Student: The target is an arsenic metallochaperone ArsD family protein from Listeria.

Target sequence: MIKIDYFYSPEKESEINLEIWQSFIDSGEEGLRIYQEYKNDIYNIQLHQVTSVDQNGFPGLVEDLLICNEMSALPILVVNHKVYQHGSFSLIEAIEDILDIGLSIQVEE

Starting nanobody: DVQLQESGGGLVQAGGSLRLSCAASGSISRFPLMGWWRQAPGKEREFVARITRRGRTELADSVKGRFTISIDSAENTLALQMNRLKPEDTAVYYCFAFFIREYWGQGTQVTVSS

A model of the two together, with the target as the first chain:
Amino acid sequence: MIKIDYFYSPEKESEINLEIWQSFIDSGEEGLRIYQEYKNDIYNIQLHQVTSVDQNGFPGLVEDLLICNEMSALPILVVNHKVYQHGSFSLIEAIEDILDIGLSIQVEE
Amino acid sequence: DVQLQESGGGLVQAGGSLRLSCAASGSISRFPLMGWWRQAPGKEREFVARITRRGRTELADSVKGRFTISIDSAENTLALQMNRLKPEDTAVYYCFAFFIREYWGQGTQVTVSS
Repeated sequence: MIKIDYFYSPEKESEINLEIWQSFIDSGEEGLRIYQEYKNDIYNIQLHQVTSVDQNGFPGLVEDLLICNEMSALPILVVNHKVYQHGSFSLIEAIEDILDIGLSIQVEE
Repeated sequence: DVQLQESGGGLVQAGGSLRLSCAASGSISRFPLMGWWRQAPGKEREFVARITRRGRTELADSVKGRFTISIDSAENTLALQMNRLKPEDTAVYYCFAFFIREYWGQGTQVTVSS
């Protein structure tokens, strides 16, 4: 099982990134079957909106990052209870690495 | 099982136009993301255009203003309108769709002669 918790600011997050994440969640059992057939694994994905550093219920490592960096710590990507990446990173590349899939989407820079 | 089929490629003179189409097996509305990539001989596959299910588009800088991407839900197709074609646009063009995993068409050749 690949457990993913993604903490983000709704004001700053890319709509394309959120549509990709939300498509995994919205697909329900169909998405899990497709992924299991493709990679022989299962995922659990939860998205967490963060509007204030003073919110309760953050995991300890997430809380520590928010204390040190405030809202600039976001987004925070947690995989299997460990911070995988935070702040400035390519979410598309992270999804490809974590889920071992090819999204074949490159942002020109 | 998703299948994507491109059509509309061919030979065209510089300054001309082509319209590529991609048909999908099953409803195209299930894909949160679709697009076009291209590969010229000896080069890596490069991004051309993408469109979300909600209609948001992004185009590569090299084709911005010349290419238009669209979805026709009634015909269940993805389209790429290519105007003012240049020899640099010569490539195999691939239809791309995403739903949990990536799906690719077999490609269609576009050749732009000077």

All structures and binding outcomes here are predictions from modeled complexes, not measurements.

Numbering each chain sequentially, the first round changes the binder's arginine 56 to threonine in CDR2 and glutamate 102 to tyrosine in CDR3. What happens?

Tutor: The pair ranks higher and becomes the incumbent. Thr56 gives up a salt bridge to target Glu15, while binder Arg54 gains one to Glu19. Glu102 hydrogen-bonded to the target's Tyr38 and Gly102 backbone; Tyr102 instead bonds to Glu96 and lies against target Gly102 and Leu103. A ring with a hydroxyl plausibly suits this partly acidic, partly nonpolar patch, though neither substitution is tested alone.

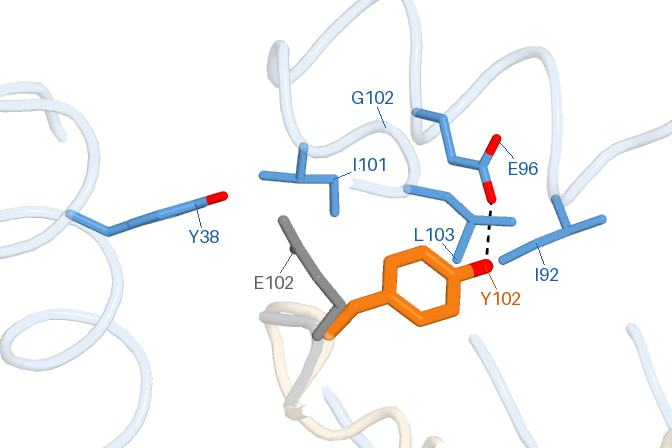
Glutamate 102 to tyrosine near target Tyr38, Glu96 and Leu103, with the old side chain gray, the new one orange and target residues blue. Each close-up shows one of several predicted models, with close polar atoms joined by dashes; a bond that most other predictions lack is treated as absent in the text.

Student: What about arginine 101 to asparagine, in CDR3?

Tutor: It is predicted to weaken binding greatly. Arg101 rests against the target's helical Ile34 and Tyr38, and with asparagine no reliable complex emerges. Arginine's long hydrocarbon stem probably provides packing that a short amide cannot.

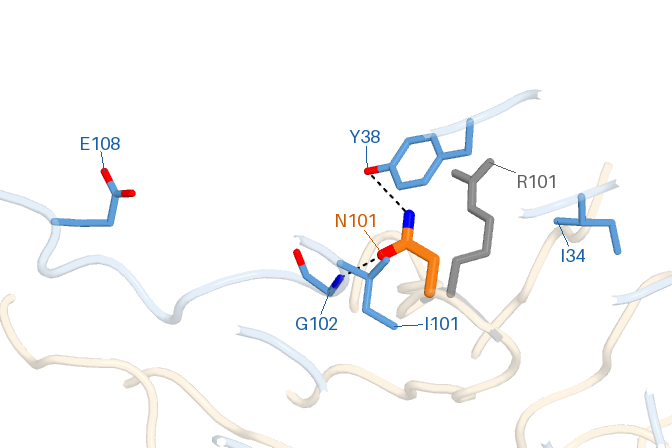
Arginine 101 to asparagine, beside target Ile34, Tyr38 and Ile101.

Student: And tyrosine 102 to leucine?

Tutor: That ranks far lower, with no dependable binding arrangement. Leucine is hydrophobic but lacks both the ring and the hydroxyl that reaches target Glu96, so nonpolar bulk alone seems insufficient.

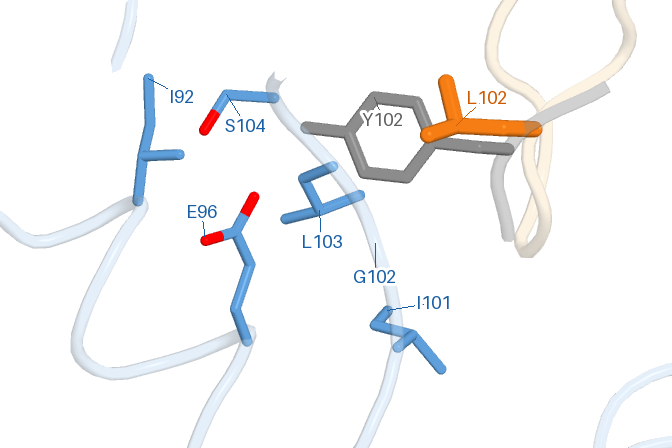
Tyrosine 102 to leucine, near target Glu96, Gly102 and Leu103.

Student: How does proline 32 to asparagine in CDR1 fare alongside tyrosine 102 to isoleucine?

Tutor: The combination is computed to be strongly unfavorable, and its placement is uncertain. Pro32 sat against target Ser23, while isoleucine, like leucine, cannot hydrogen-bond to Glu96. The change at 102 could be enough, but the effects cannot be separated.

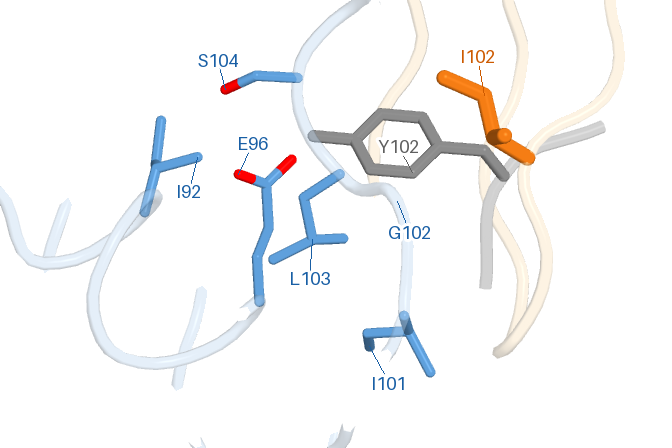
Tyrosine 102 to isoleucine, among target Ile92, Glu96 and Leu103.

Student: What does arginine 54 to histidine do in CDR2?

Tutor: It is predicted to be about neutral, so the incumbent stays. Arg54's salt bridges to target Glu15 and Glu19 give way to a histidine hydrogen bond with Glu19. Elsewhere, binder Glu58 meets target Ile16 and some framework contacts disappear. Positive charge at 54 appears dispensable.

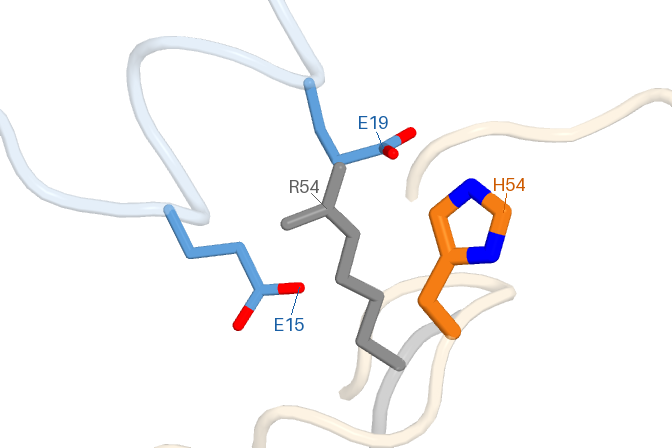
Arginine 54 to histidine, facing target Glu15 and Glu19.

Student: Suppose we combine proline 32 to tyrosine with isoleucine 100 to tyrosine in CDR3?

Tutor: The design ranks much lower and cannot be positioned with confidence. Ile100 nestles among target Phe24, Gly31, Ile34 and Tyr35, and Pro32 sits close to Ser23. A large ring might crowd either spot.

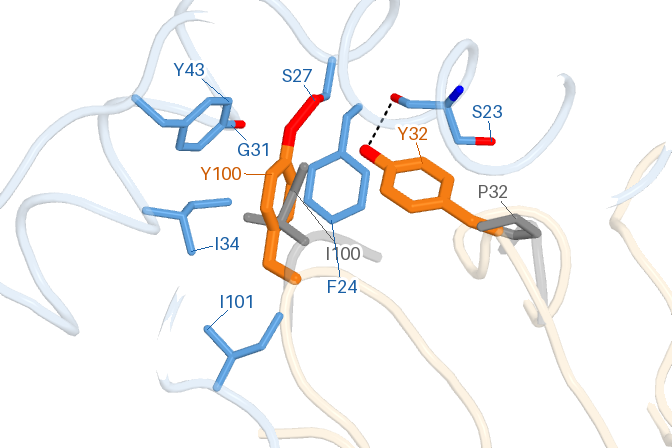
Isoleucine 100 to tyrosine and proline 32 to tyrosine, with target Ser23, Phe24, Gly31 and Ile34.

Student: And isoleucine 100 to asparagine by itself?

Tutor: It is predicted to be deleterious. Asn100 keeps touching target Phe24 and Gly31 and hydrogen-bonds to Ser27, Tyr43 and the Gly31 backbone, but loses Ile34 and Tyr35. Binder Arg53 and Arg54 also lose their salt bridges to Glu19. The new hydrogen bonds apparently fail to repay the lost packing and the burial of a polar group.

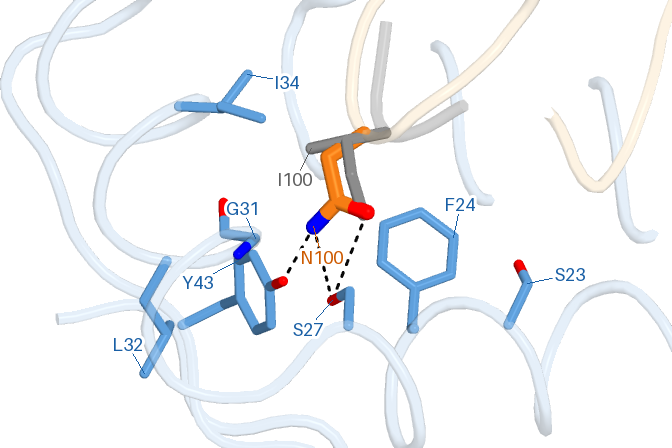
Isoleucine 100 to asparagine, amid target Phe24, Ser27, Gly31 and Tyr43.

Student: What comes of arginine 101 to asparagine with tyrosine 103 to phenylalanine, both in CDR3?

Tutor: Predicted binding weakens sharply, leaving no trustworthy complex. Binder Tyr103 only grazes target Ile34, whereas Arg101 leans on Ile34 and Tyr38. Asn101 alone has a similar effect, and phenylalanine does not rescue it.

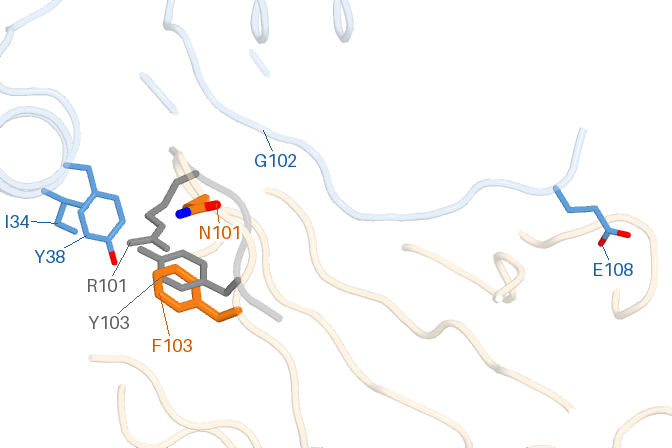
Arginine 101 to asparagine and tyrosine 103 to phenylalanine, near target Ile34 and Tyr38.

Student: How about proline 32 to phenylalanine plus tyrosine 102 to glutamate?

Tutor: This is computed to be very unfavorable, and no clear binding mode results. Phenylalanine may be too bulky beside target Ser23, and glutamate replaces a donor to Glu96 with a like charge. The starting design forms a modeled complex with Glu102, so that residue may not explain everything.

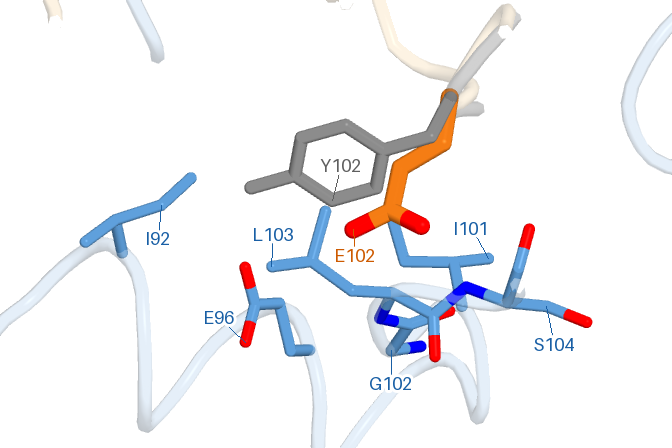
Tyrosine 102 to glutamate, laid onto the incumbent's pose near target Glu96 and Leu103.

Student: Where does arginine 54 to tyrosine land?

Tutor: It ranks lower. Tyr54 still lies against target Glu19, but the salt bridges to Glu15 and Glu19 vanish. Histidine loses them too without penalty, so the difference may be tyrosine's bulk or its lack of a replacement hydrogen bond.

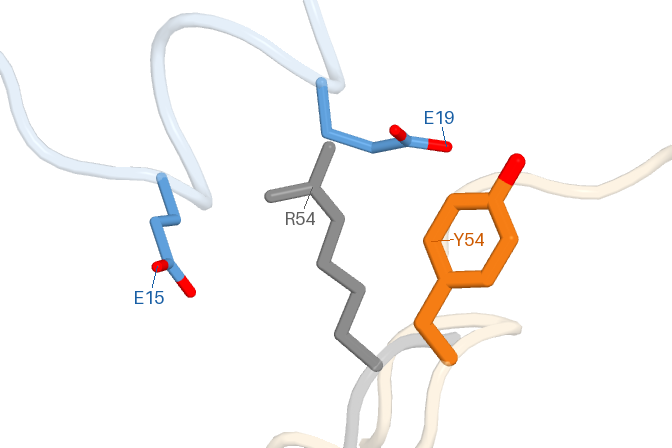
Arginine 54 to tyrosine, next to target Glu15 and Glu19.

Student: What about threonine 52 to serine in CDR2, with arginine 101 to leucine?

Tutor: Together they are predicted to strengthen binding, and both enter the incumbent. Ser52 trades contact with target Ile16 for a hydrogen bond to Glu15. Leu101 retains Ile34 and Tyr38 and also reaches the target's loop residue Ile101, although some framework contacts are lost. This fits a hydrophobic role for binder position 101, but serine may share the credit.

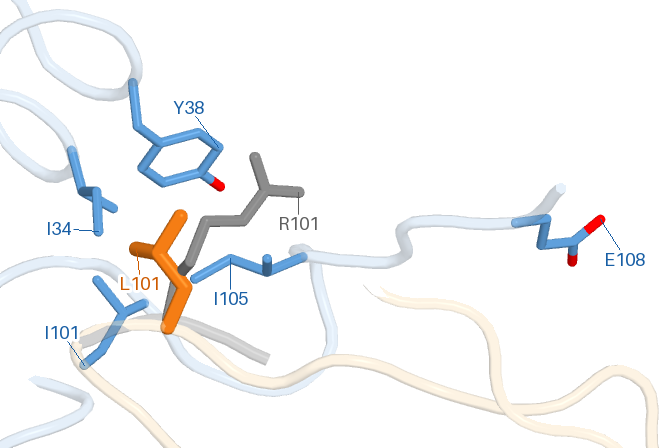
Arginine 101 to leucine, against target Ile34, Tyr38 and Ile101.

Student: How do arginine 50 to glycine in CDR2, leucine 101 to tyrosine and tyrosine 103 to glycine fare?

Tutor: They rank far below the incumbent, without a convincing docked structure. Binder Arg50 and Tyr103 only brush target Ile92 and Ile34, respectively, but glycines could loosen their loops. Tyrosine might also overfill Leu101's place. No single cause can be assigned.

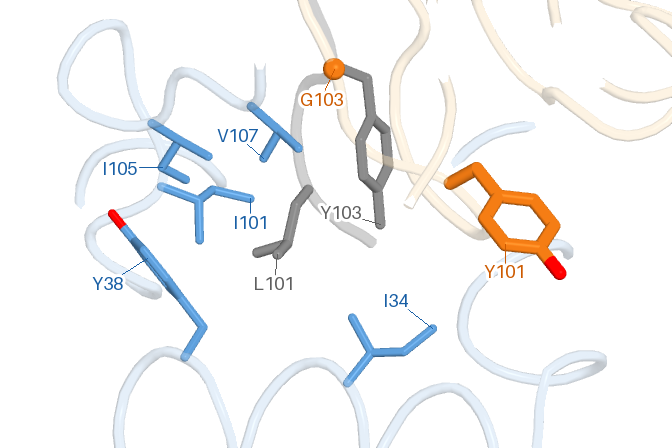
Leucine 101 to tyrosine and tyrosine 103 to glycine, laid onto the incumbent's pose beside target Ile34, Tyr38 and Ile101.

Student: And threonine 56 to arginine with tyrosine 102 to glutamate?

Tutor: Restoring these starting residues is predicted to be highly deleterious. Thr56 by now hydrogen-bonds to target Glu15, and Arg56 turns that into a salt bridge. Glu102, however, puts negative charge beside Glu96, where tyrosine donated a hydrogen bond, and binder Arg53 loses its bridge to Glu19. Repulsion at 102 plausibly contributes, though it is not isolated.

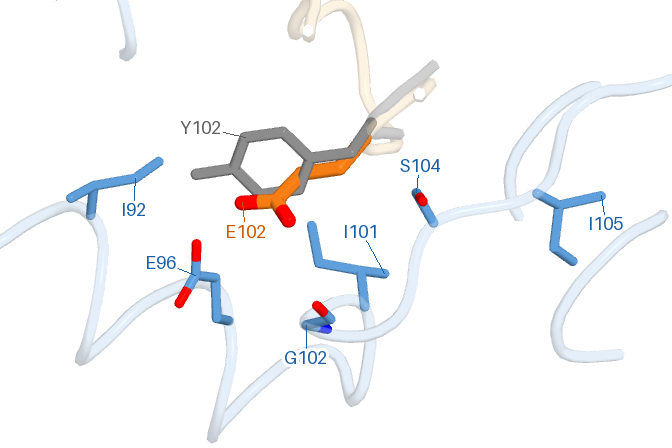
Tyrosine 102 to glutamate, near target Ile92, Glu96 and Ile101.

Student: What happens with arginine 30 to tyrosine in CDR1 and isoleucine 100 to threonine?

Tutor: The pair ranks much lower. Binder residue 30 exchanges its salt bridge to target Glu30 for a hydrogen bond. Thr100 bonds to Ser27 and touches Gly31, Tyr35 and Tyr43, but leaves Phe24 and Ile34. That echoes the trade made by Asn100, although the lost bridge may matter too.

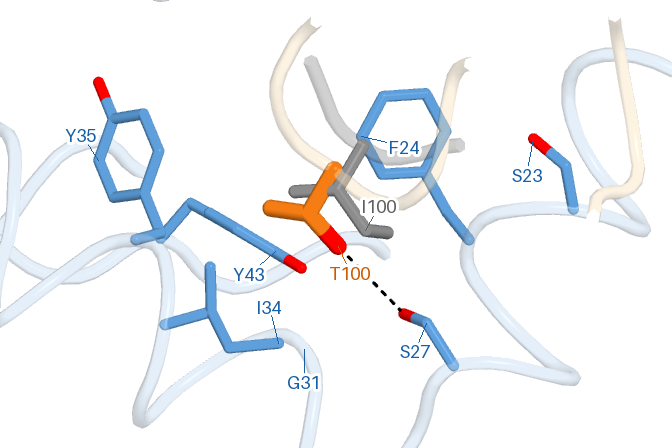
Isoleucine 100 to threonine, with target Phe24, Ser27, Ile34 and Tyr35.

Student: What does proline 32 to valine do?

Tutor: It is predicted to be beneficial and is carried forward. Valine touches target Glu19 and Ser23, just as proline does in the incumbent, so its own contacts don't explain the gain. Neighboring binder Leu33 now meets target Ile20 and Ile92, and Ser52 bonds to Glu19, while a few contacts fade, including Arg53's salt bridge. Removing proline's backbone constraint may let CDR1 settle onto hydrophobic surface.

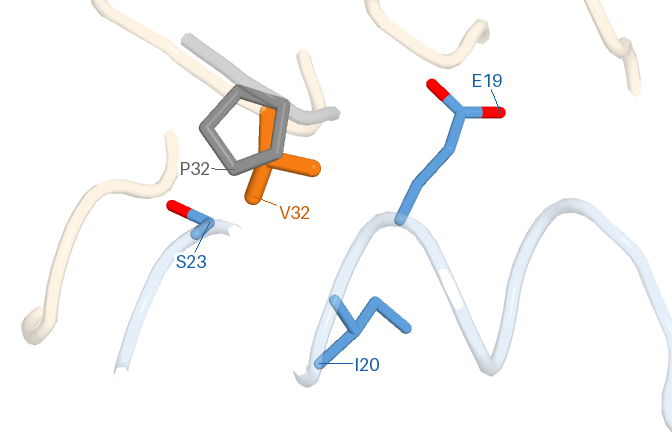
Proline 32 to valine, beside target Glu19, Ile20 and Ser23.

Student: How about arginine 54 to methionine, threonine 56 to asparagine and tyrosine 103 to valine?

Tutor: This set is computed to be favorable and becomes the incumbent. Met54 preserves arginine's packing and backbone hydrogen bond with target Glu19. Where Thr56 had only faint contact, Asn56 hydrogen-bonds to Glu15 and Glu19 and rests on Ile16, which binder Glu58 also reaches. Val103 has no persistent target contact, and Tyr103 had little. The amide at 56 is the likeliest contributor, but that is an inference.

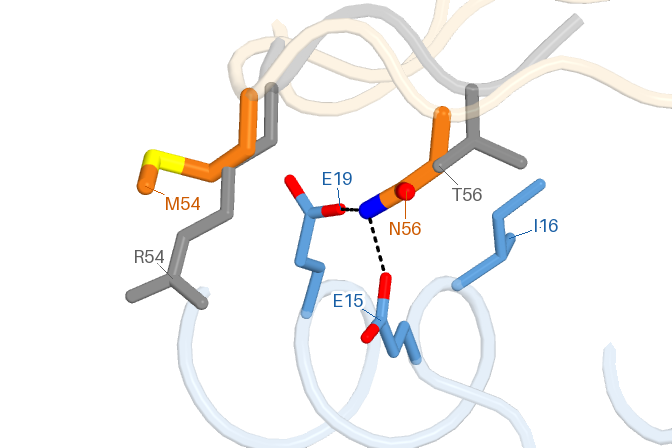
Threonine 56 to asparagine and arginine 54 to methionine, along target Glu15, Ile16 and Glu19.

Student: What follows from leucine 33 to phenylalanine in CDR1, asparagine 56 to alanine and isoleucine 100 to aspartate?

Tutor: They are predicted to weaken binding severely, and the complex becomes uncertain. Phenylalanine may crowd target Ile20 and Ile92, alanine cannot keep the side-chain bonds to Glu15 and Glu19, and aspartate brings charge to the hydrophobic site around Phe24. Any of these could contribute.

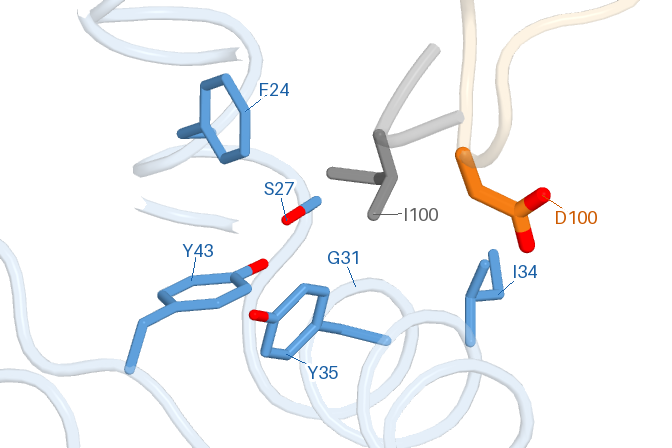
Isoleucine 100 to aspartate, laid onto the incumbent's pose among target Phe24, Ile34 and Tyr35.

Student: And serine 52 to threonine, leucine 101 to arginine and tyrosine 102 to aspartate?

Tutor: The variant ranks far lower, with no credible placement. It alters Ser52's link to target Glu19, Leu101's hydrophobic packing and Tyr102's bond to Glu96. Thr52 and Arg101 both occur in earlier incumbents, so suspicion falls mostly on aspartate, a like charge for Glu96.

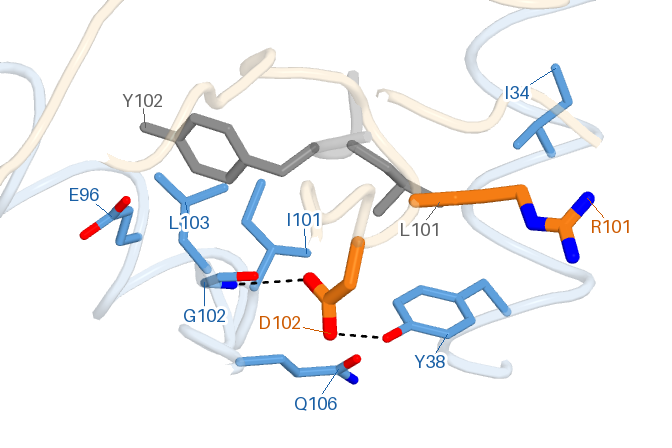
Tyrosine 102 to aspartate and leucine 101 to arginine, near target Ile34, Tyr38, Glu96 and Leu103.

Student: Which design is best overall?

Tutor: The one from round sixteen, which ranks far higher than the start and has a confidently predicted interface. It carries Val32, Ser52, Met54, Asn56, Leu101, Tyr102 and Val103.

Final sequence: DVQLQESGGGLVQAGGSLRLSCAASGSISRFVLMGWWRQAPGKEREFVARISRMGNTELADSVKGRFTISIDSAENTLALQMNRLKPEDTAVYYCFAFFILYVWGQGTQVTVSS

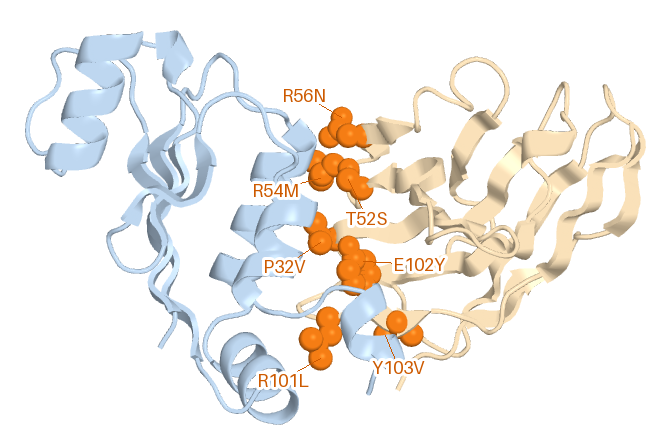
The whole final complex, with the target pale blue, the binder pale orange and side chains that differ from the start as orange spheres.

Student: So what does this target want from a binder?

Tutor: The predictions favor a hydrophobic CDR3 against the target's helices. That means isoleucine at 100 for target Phe24, Gly31, Ile34 and Tyr35, leucine at 101 for Ile34, Tyr38 and Ile101, and tyrosine at 102 to bond with Glu96 and cover Leu103. Binder Phe98 and Phe99, and framework Trp37 and Trp104, add packing but are never varied.

In CDR1, they favor valine at 32, with Leu33 against target Ile20 and Ile92 and Arg30 paired with target Glu30. In CDR2, neutral hydrogen-bond donors such as Ser52 and Asn56 suit target Glu15 and Glu19, so an acidic patch need not be met with arginines.

They disfavor polar replacements at binder position 100, asparagine at 101, aliphatic or acidic residues at 102, and tyrosine at 54. Aromatic rings at 32 also look risky, though that evidence, like the case against acids at 102, comes only from combined substitutions.